A minibinder against aconitate isomerase

The target is aconitate isomerase from Actinomycetes, or a portion of it: MDRDISGLSSMATRPVLAELSEHIRLVHGLPVRFDSAGGVEIARRVREGAEADLLVLADGALAELEKEGHILEGTTRPLWISQVVAAAAKGTPVPALGSESDLRAALTSAEGIAYSTGPSGTALIDLITRLDLADTLSDRLVQAQPGVPAGSLLASGRADLAFQQHSELMNLPGVVVIGPLPGDTAISSTFSGGVLTASSRPGLAREVLDLLGSDAASRTARARGMRAAGD

The starting binder has 77 residues: MSLNSPMYEAAIKIFKEAREEAKGLSREEKYKILDKYFRKFSDDEQDQFYDIMRGKPKGNGELTDEVKEVIKEFFES

Modelled complex:
Amino acid sequence: MDRDISGLSSMATRPVLAELSEHIRLVHGLPVRFDSAGGVEIARRVREGAEADLLVLADGALAELEKEGHILEGTTRPLWISQVVAAAAKGTPVPALGSESDLRAALTSAEGIAYSTGPSGTALIDLITRLDLADTLSDRLVQAQPGVPAGSLLASGRADLAFQQHSELMNLPGVVVIGPLPGDTAISSTFSGGVLTASSRPGLAREVLDLLGSDAASRTARARGMRAAGD
Amino acid sequence: MSLNSPMYEAAIKIFKEAREEAKGLSREEKYKILDKYFRKFSDDEQDQFYDIMRGKPKGNGELTDEVKEVIKEFFES
């Protein structure tokens, strides 16, 4: 077969996969390309028999597809973890975040708490509700508009803490990442890969999947604000 | 009339803005047009836009009638 090795992924892993696909093509001679969309849409395509070799999705969604028989047995592996982090404006006090008690103090001491409109923002609101802080913080929560990083509200003075995925905050000018949320308050997603049973080239797909799980691939993922699953 | 979340309001704007460009195209090509508009958002938000389009949003509830109608009009255009 002369076609590229093809993968499907959600949007969260698209930047890492695009960089790794180019590296794999140039260095290993394996022409691979990923097509990305929303995770529900990708799962729908797989269930409908999409012609692809590889899948990268959040591990819950991938596990459902595996249970349904869409993933070649024994090929599922965790790849990368996306974490929500707290951030503050450069040059301002940085609260401790080592425990739930520290997180509670940081939230209740903040005059403005920025969050996003995406799933990371929803997860933060769910956490605040679970901590019984929703009423206390209701006048301090500042939702960034869609397409606006939550961290940009730090620079404008609308907030003194911001929460979003590390990848969305790490390269904003004037923003310092404090760290992930501690212990049972963590907000994270593990992304896993697997070989699709629809693949006509499962051996080559396994080779690509092994490269995606390599130490070199992990360095690329970390540079884009994700952790390697083995960390 | 239900109040739309900020993401639902953004979805409405996208589907309205993209409708003329996507008019008469196949469903597969309409997805490509939408992807161009979605790429201006965070990867997290892009996932949510695709899920809204499929009627299975995560977050604060079911799609509003307004969101459903603009999606229907887009794909029927």

The target site combines nonpolar surfaces (Met11, Val40, Pro119, Pro146), glycine-containing loops with exposed backbone, and charged side chains (Arg14, Glu41, Arg44, Glu168). The binder meets it mainly through its third helix, from Asp43 to Arg54, while its first helix and the loop residue Phe41 gather around target Pro146. All structures and binding outcomes here come from computation, not measurement. Each candidate is made from the best design so far, called the parent sequence, and compared with it.

With tyrosine in place of binder Lys56, the predicted interaction is essentially undisturbed. The loop lysine has no steady contact, whereas tyrosine lies against target Val40 and Arg44 and hydrogen-bonds to the arginine. Elsewhere, binder Asp35 gains a salt bridge to target Arg14, and binder Tyr50 leaves target Glu41. The new contacts bring no clear benefit, and the edit is not kept.

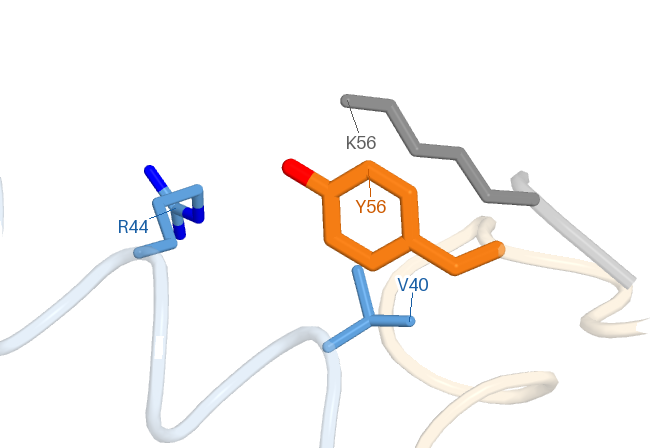
Tyrosine in place of Lys56 beside target Val40 and Arg44, with the old side chain gray, the new one orange and target residues blue. These views use one predicted model apiece and draw its polar contacts as dashes; some don't hold up in repeat predictions, and the text doesn't count them.

Asparagines in place of binder Asp43 and Asp47 give a candidate predicted to be far looser than the parent sequence. Both third-helix aspartates rest on target Met11, with Asp43 also meeting target Ala12 and Glu168, and Asp47 target Gly38. The candidate cannot be placed reliably on the target, and neither edit can be blamed alone.

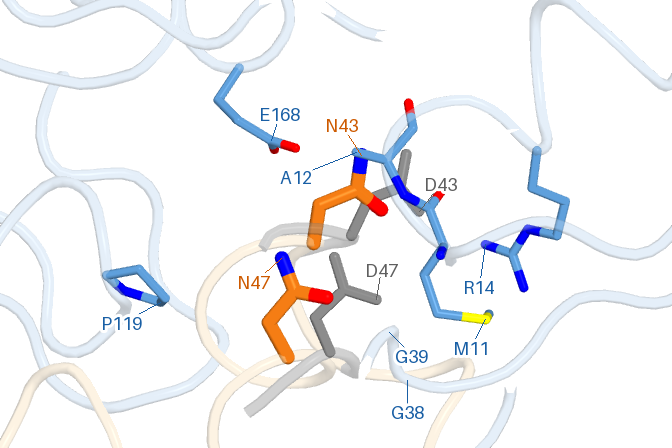
Asparagines in place of Asp43 and Asp47, overlaid on the parent's pose near target Met11, Ala12, Gly38 and Glu168.

Consider glutamate in place of binder Arg54 with proline in place of Lys58, which greatly improves predicted binding. Arg54 forms a salt bridge with target Glu41 but lies against the like-charged target Arg44. Glutamate gives up both contacts and is itself near a like charge, Glu41. Loop position 58 has no steady contact before or after, while binder Gln48 gains one with target Gly118. Relief from Arg44 or a stiffer loop may help, but the contacts do not settle the cause. Both edits enter the parent sequence.

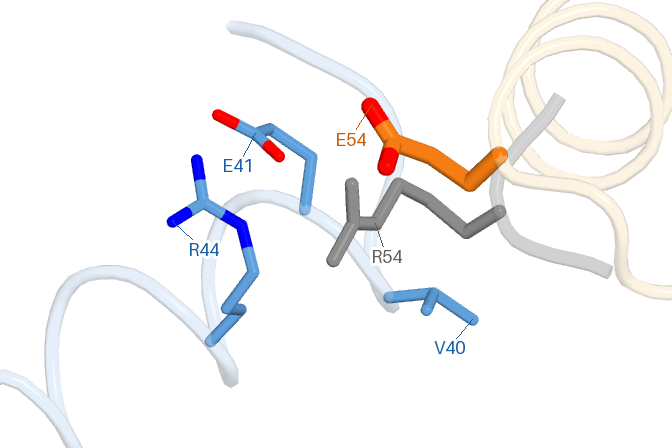
Glutamate in place of Arg54, with target Val40, Glu41 and Arg44.

Think of aspartate in place of binder Glu45 as a large downgrade to predicted binding. Both acids hydrogen-bond from the third helix to target Thr117 and the backbone of Gly147, but only glutamate also rests on target Pro146. Its extra methylene probably supplies both nonpolar contact and the reach to make those bonds without shifting the helix.

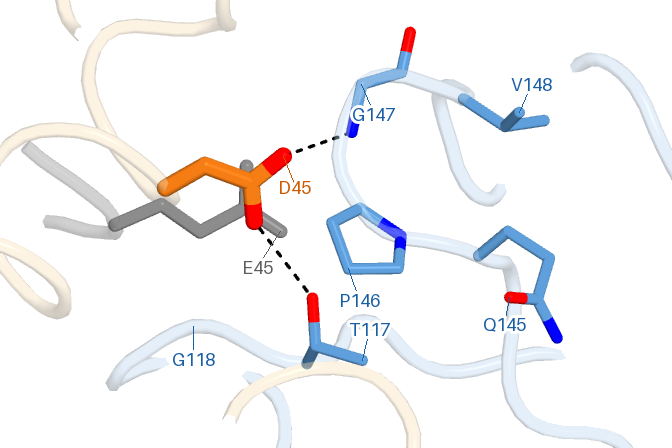
Aspartate in place of Glu45, with target Thr117, Pro146 and Gly147.

Assessed against the target, the candidate with glycine in place of binder Asp51 is predicted to bind much less strongly than the parent sequence. Aspartate sits against target Val40, which glycine only grazes, and binder Met7 and Ser42 lose contact with target Pro146 and Glu168, respectively. Glycine may also loosen the third helix, since it favors a flexible backbone.

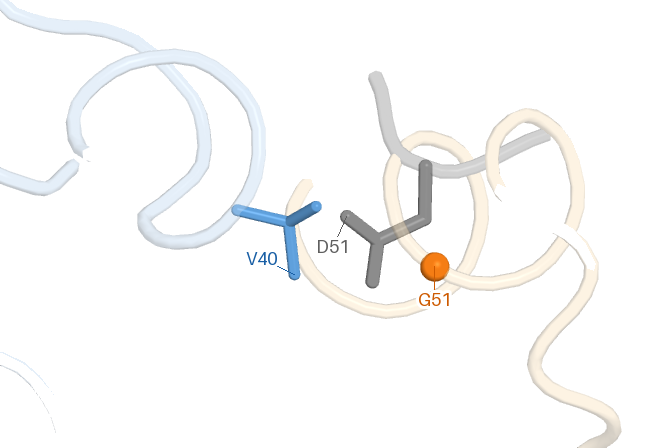
Glycine in place of Asp51, beside target Val40.

Due to leucine in place of binder Gln48, the modelled interaction is undermined. Glutamine lies across target Gly118 and Pro119, whereas leucine retains only the proline. An unbranched side chain with a polar tip may fit this exposed stretch of backbone better than a branched hydrocarbon.

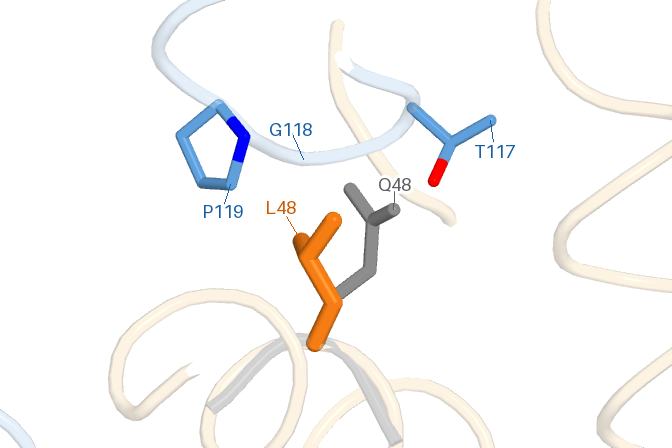
Leucine in place of Gln48, with target Thr117, Gly118 and Pro119.

Asparagine in place of binder Asp44 is expected to make a looser complex than the parent sequence. Both residues touch target Pro119 and hydrogen-bond to the side chain and backbone of target Ser120, but asparagine loses the contact with target Gln165. Charge may also matter, as a carboxylate generally accepts stronger hydrogen bonds than an amide.

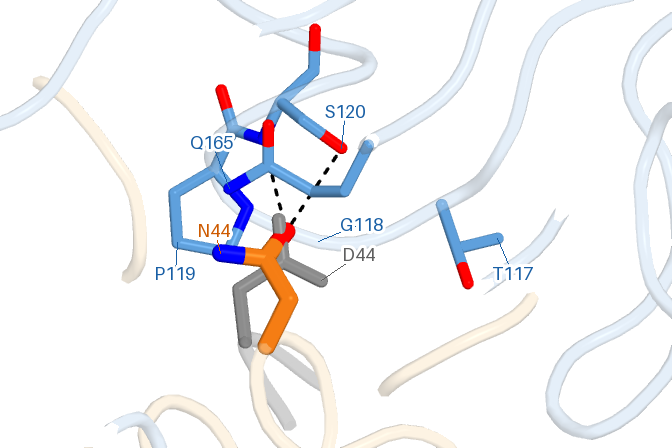
Asparagine in place of Asp44, with target Pro119, Ser120 and Gln165.

Consider glutamine in place of binder Phe41, which sharply worsens predicted binding. The phenyl ring covers target Pro146 and Gly147, and with glutamine no dependable bound arrangement emerges. Aromatic faces pair well with proline rings and flat peptide groups, a role that a flexible amide probably cannot fill.

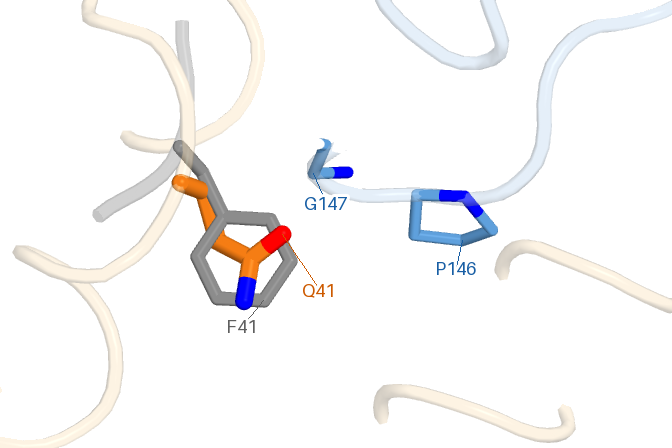
Glutamine in place of Phe41, with target Pro146 and Gly147.

Think of valine in place of binder Glu45, together with methionine in place of Gln48, as a severe downgrade to computed binding. The original pair spans target Thr117 to Pro119 and Pro146 to Gly147; the candidate's placement is uncertain. Valine cannot reproduce glutamate's side-chain hydrogen bonds, though its effect is not separable from that of methionine.

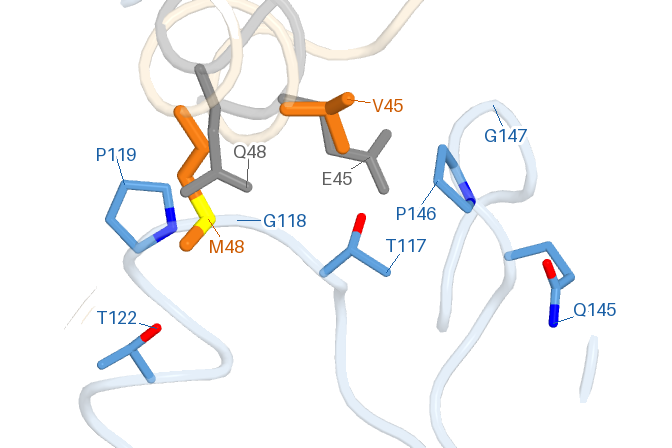
Valine and methionine in place of Glu45 and Gln48, with target Thr117, Pro119, Pro146 and Gly147.

The candidate with isoleucine in place of binder Asp43 is modelled as binding less strongly than the parent sequence. It keeps the contacts with target Met11 and Ala12 and the backbone hydrogen bond to target Glu168, while removing a like charge near that glutamate. However, binder Met7, Ser42 and Gln46 each lose a contact, suggesting that the bulky, branched side chain disturbs the surrounding fit.

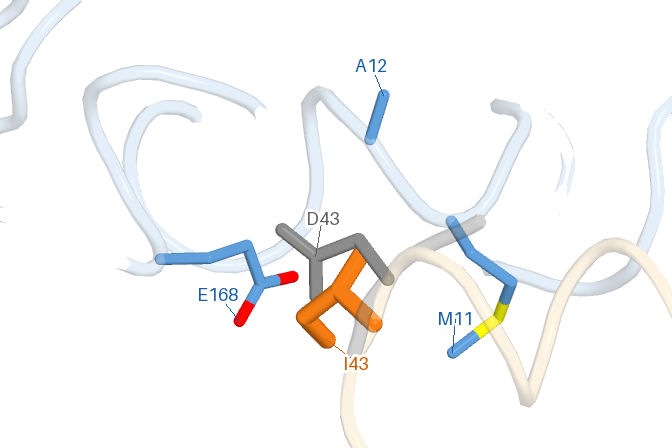
Isoleucine in place of Asp43, with target Met11, Ala12 and Glu168.

Due to leucine in place of binder Ala10, the predicted interaction is badly undermined. Alanine's methyl group extends from the first helix to target Pro146, whereas the leucine candidate has no well-defined position on the target. With binder Pro6, Met7 and Phe41 around the same proline, there is probably little room to spare.

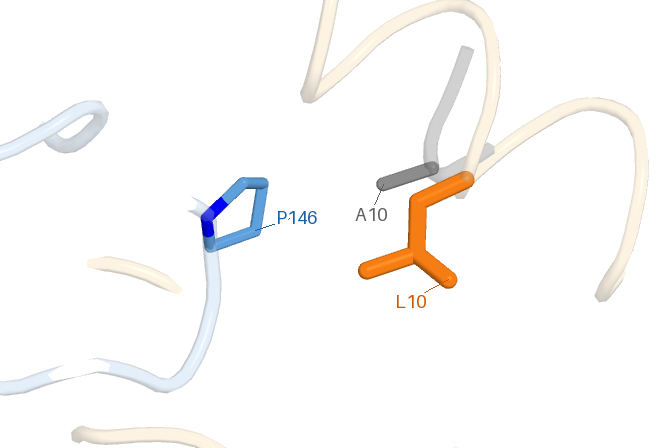
Leucine in place of Ala10, beside target Pro146.

Serine in place of binder Asp43 is expected to give a tighter complex than the parent sequence. It only brushes target Met11, Ala12, Gln165 and Glu168, where aspartate makes firmer contacts but brings a negative charge close to Glu168. Since isoleucine also removes that charge, the likely advantage is being small and polar as well as neutral. Ser43 is carried forward.

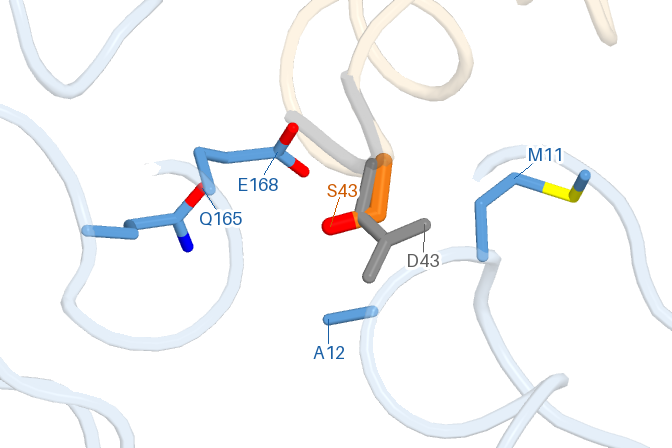
Serine in place of Asp43, with target Met11, Ala12, Gln165 and Glu168.

Consider lysine in place of binder Tyr50, which greatly worsens modelled binding. The tyrosine spreads over target Met11, Ala37 and Gly38, and the lysine candidate yields no trustworthy complex. This uncharged patch seems better suited to a broad ring than to a flexible, charged chain.

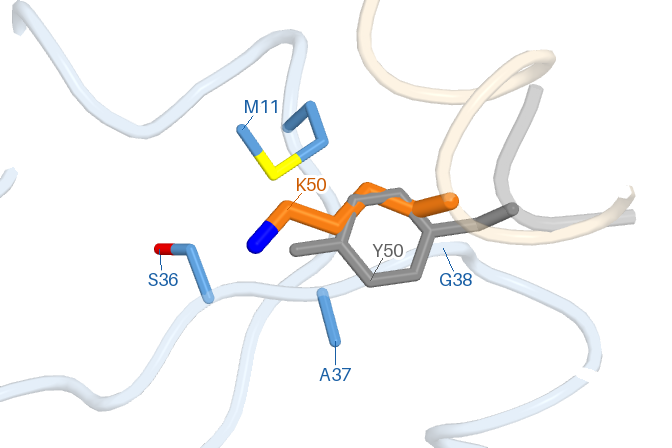
Lysine in place of Tyr50, with target Met11, Ala37 and Gly38.

Think of tyrosine in place of binder Lys56, made on the current parent sequence, as an upgrade to predicted binding. Lysine now touches target Val40; tyrosine rests on both Val40 and Glu41 and hydrogen-bonds to target Glu41 and Arg44. The same edit is neutral in the starting design, perhaps because binder Arg54 there already engages Glu41, although positions 43 and 58 also differ. Tyr56 joins the parent sequence.

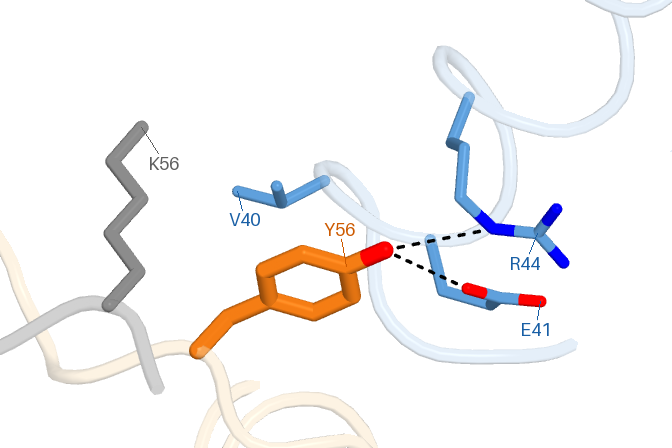
Tyrosine in place of Lys56, with target Val40, Glu41 and Arg44.

The candidate with glutamate in place of binder Arg39 and tyrosine in place of Gln46 is computed to bind far less strongly than the parent sequence. Glutamate removes a like charge near target Arg14 but finds no steady partner. Tyrosine keeps glutamine's contact with target Met11 and loses its hydrogen bond to Arg14. That loss is a plausible cause, though neither edit is tested alone.

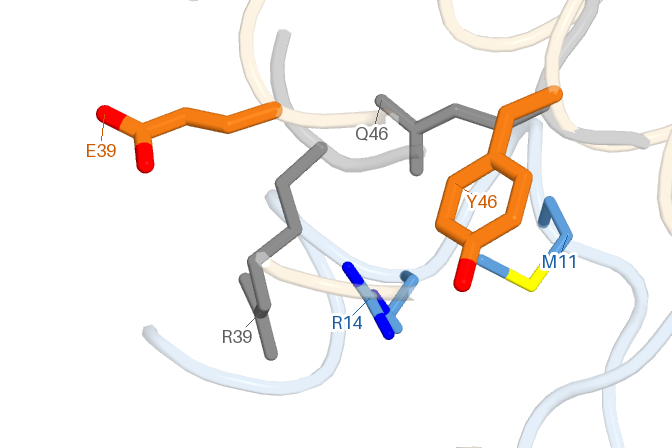
Glutamate and tyrosine in place of Arg39 and Gln46, with target Met11 and Arg14.

Due to serine in place of binder Gln46, the predicted interaction is greatly weakened. Serine scarcely reaches target Met11 and makes no bond to target Arg14. As in the preceding candidate, binder Gln48 also comes away from target Gly118. Together, the two candidates suggest that position 46 needs glutamine's combination of length and an amide tip.

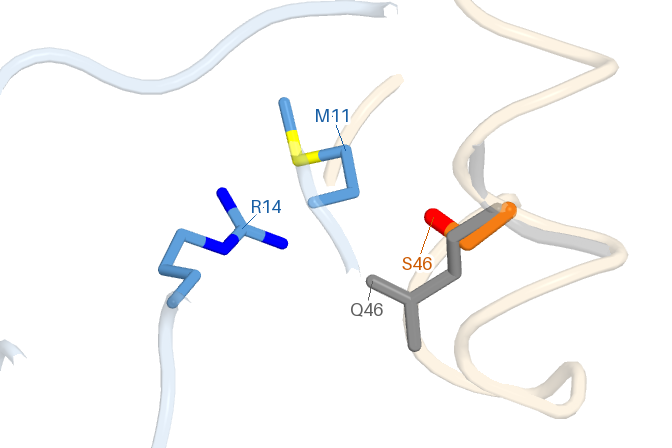
Serine in place of Gln46, with target Met11 and Arg14.

Tryptophan in place of binder Phe41, with aspartate in place of Glu54, gives predicted binding about level with the parent sequence. Tryptophan covers target Pro146 and Gly147 as phenylalanine does, and aspartate stays against target Glu41. Each edit preserves its position's chemistry, which may explain the tolerance, though opposing effects could cancel. Neither is kept.

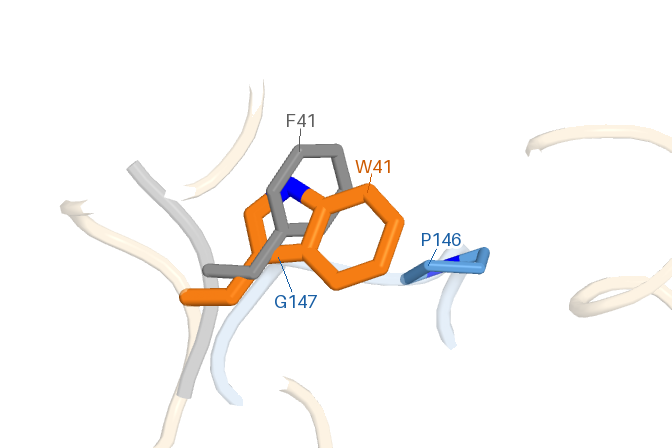
Tryptophan in place of Phe41, with target Pro146 and Gly147.

Consider tyrosine in place of binder Lys40 with arginine in place of Ser42, which makes predicted binding much worse. Position 40 only skims target Gly147 in either form. Arginine adds a salt bridge to serine's contact with target Glu168, but binder Ser43 loses its backbone hydrogen bond to that residue, and binder Asp44 loses its bonds to target Ser120. The new ion pair apparently cannot make up for the disrupted network.

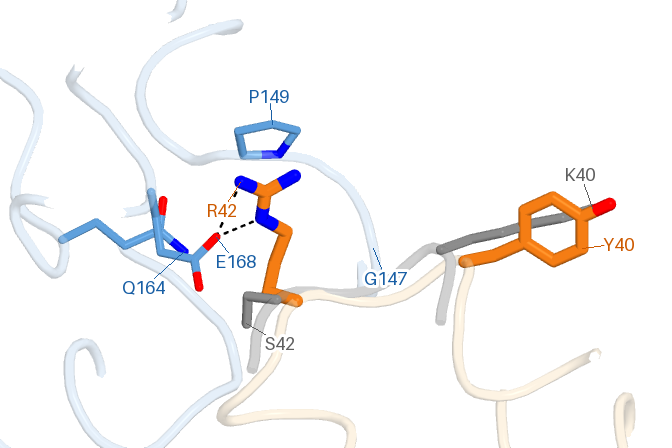
Tyrosine and arginine in place of Lys40 and Ser42, with target Gly147, Pro149, Gln164 and Glu168.

The best design, predicted to bind far more strongly than the start, carries Ser43, Glu54, Tyr56 and Pro58: MSLNSPMYEAAIKIFKEAREEAKGLSREEKYKILDKYFRKFSSDEQDQFYDIMEGYPPGNGELTDEVKEVIKEFFES

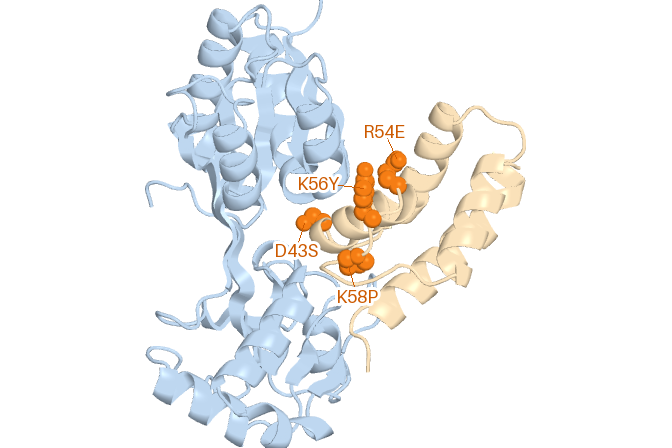
The whole final complex, with the target pale blue, the binder pale orange and side chains that differ from the start as orange spheres.

The predictions favor a binder whose third helix offers closely fitted polar side chains: aspartate at 44 for target Ser120, glutamate at 45 for target Thr117, Pro146 and Gly147, glutamine at 46 for target Met11 and Arg14, and glutamine at 48 for target Gly118 and Pro119. Binder Asp47 and Asp51 hydrogen-bond to the target backbone around Gly39 in the final model and appear worth keeping, although Asp47 is never edited alone.

Around this core, the predictions favor aromatic rings: at binder position 41 over target Pro146, at 50 over target Met11 and Ala37, and, alongside the other retained edits, tyrosine at 56 against target Val40, Glu41 and Arg44. Small residues suit binder positions 10 and 43, alanine and serine respectively. Binder Glu54 and Pro58 are supported only as a pair.

They disfavor crowding those small positions, exchanging the rings at 41 or 50 for flexible polar chains, shortening residues 45, 46 or 51, and neutralizing binder Asp44. An added salt bridge is no assurance of better predicted binding when neighboring hydrogen bonds are lost.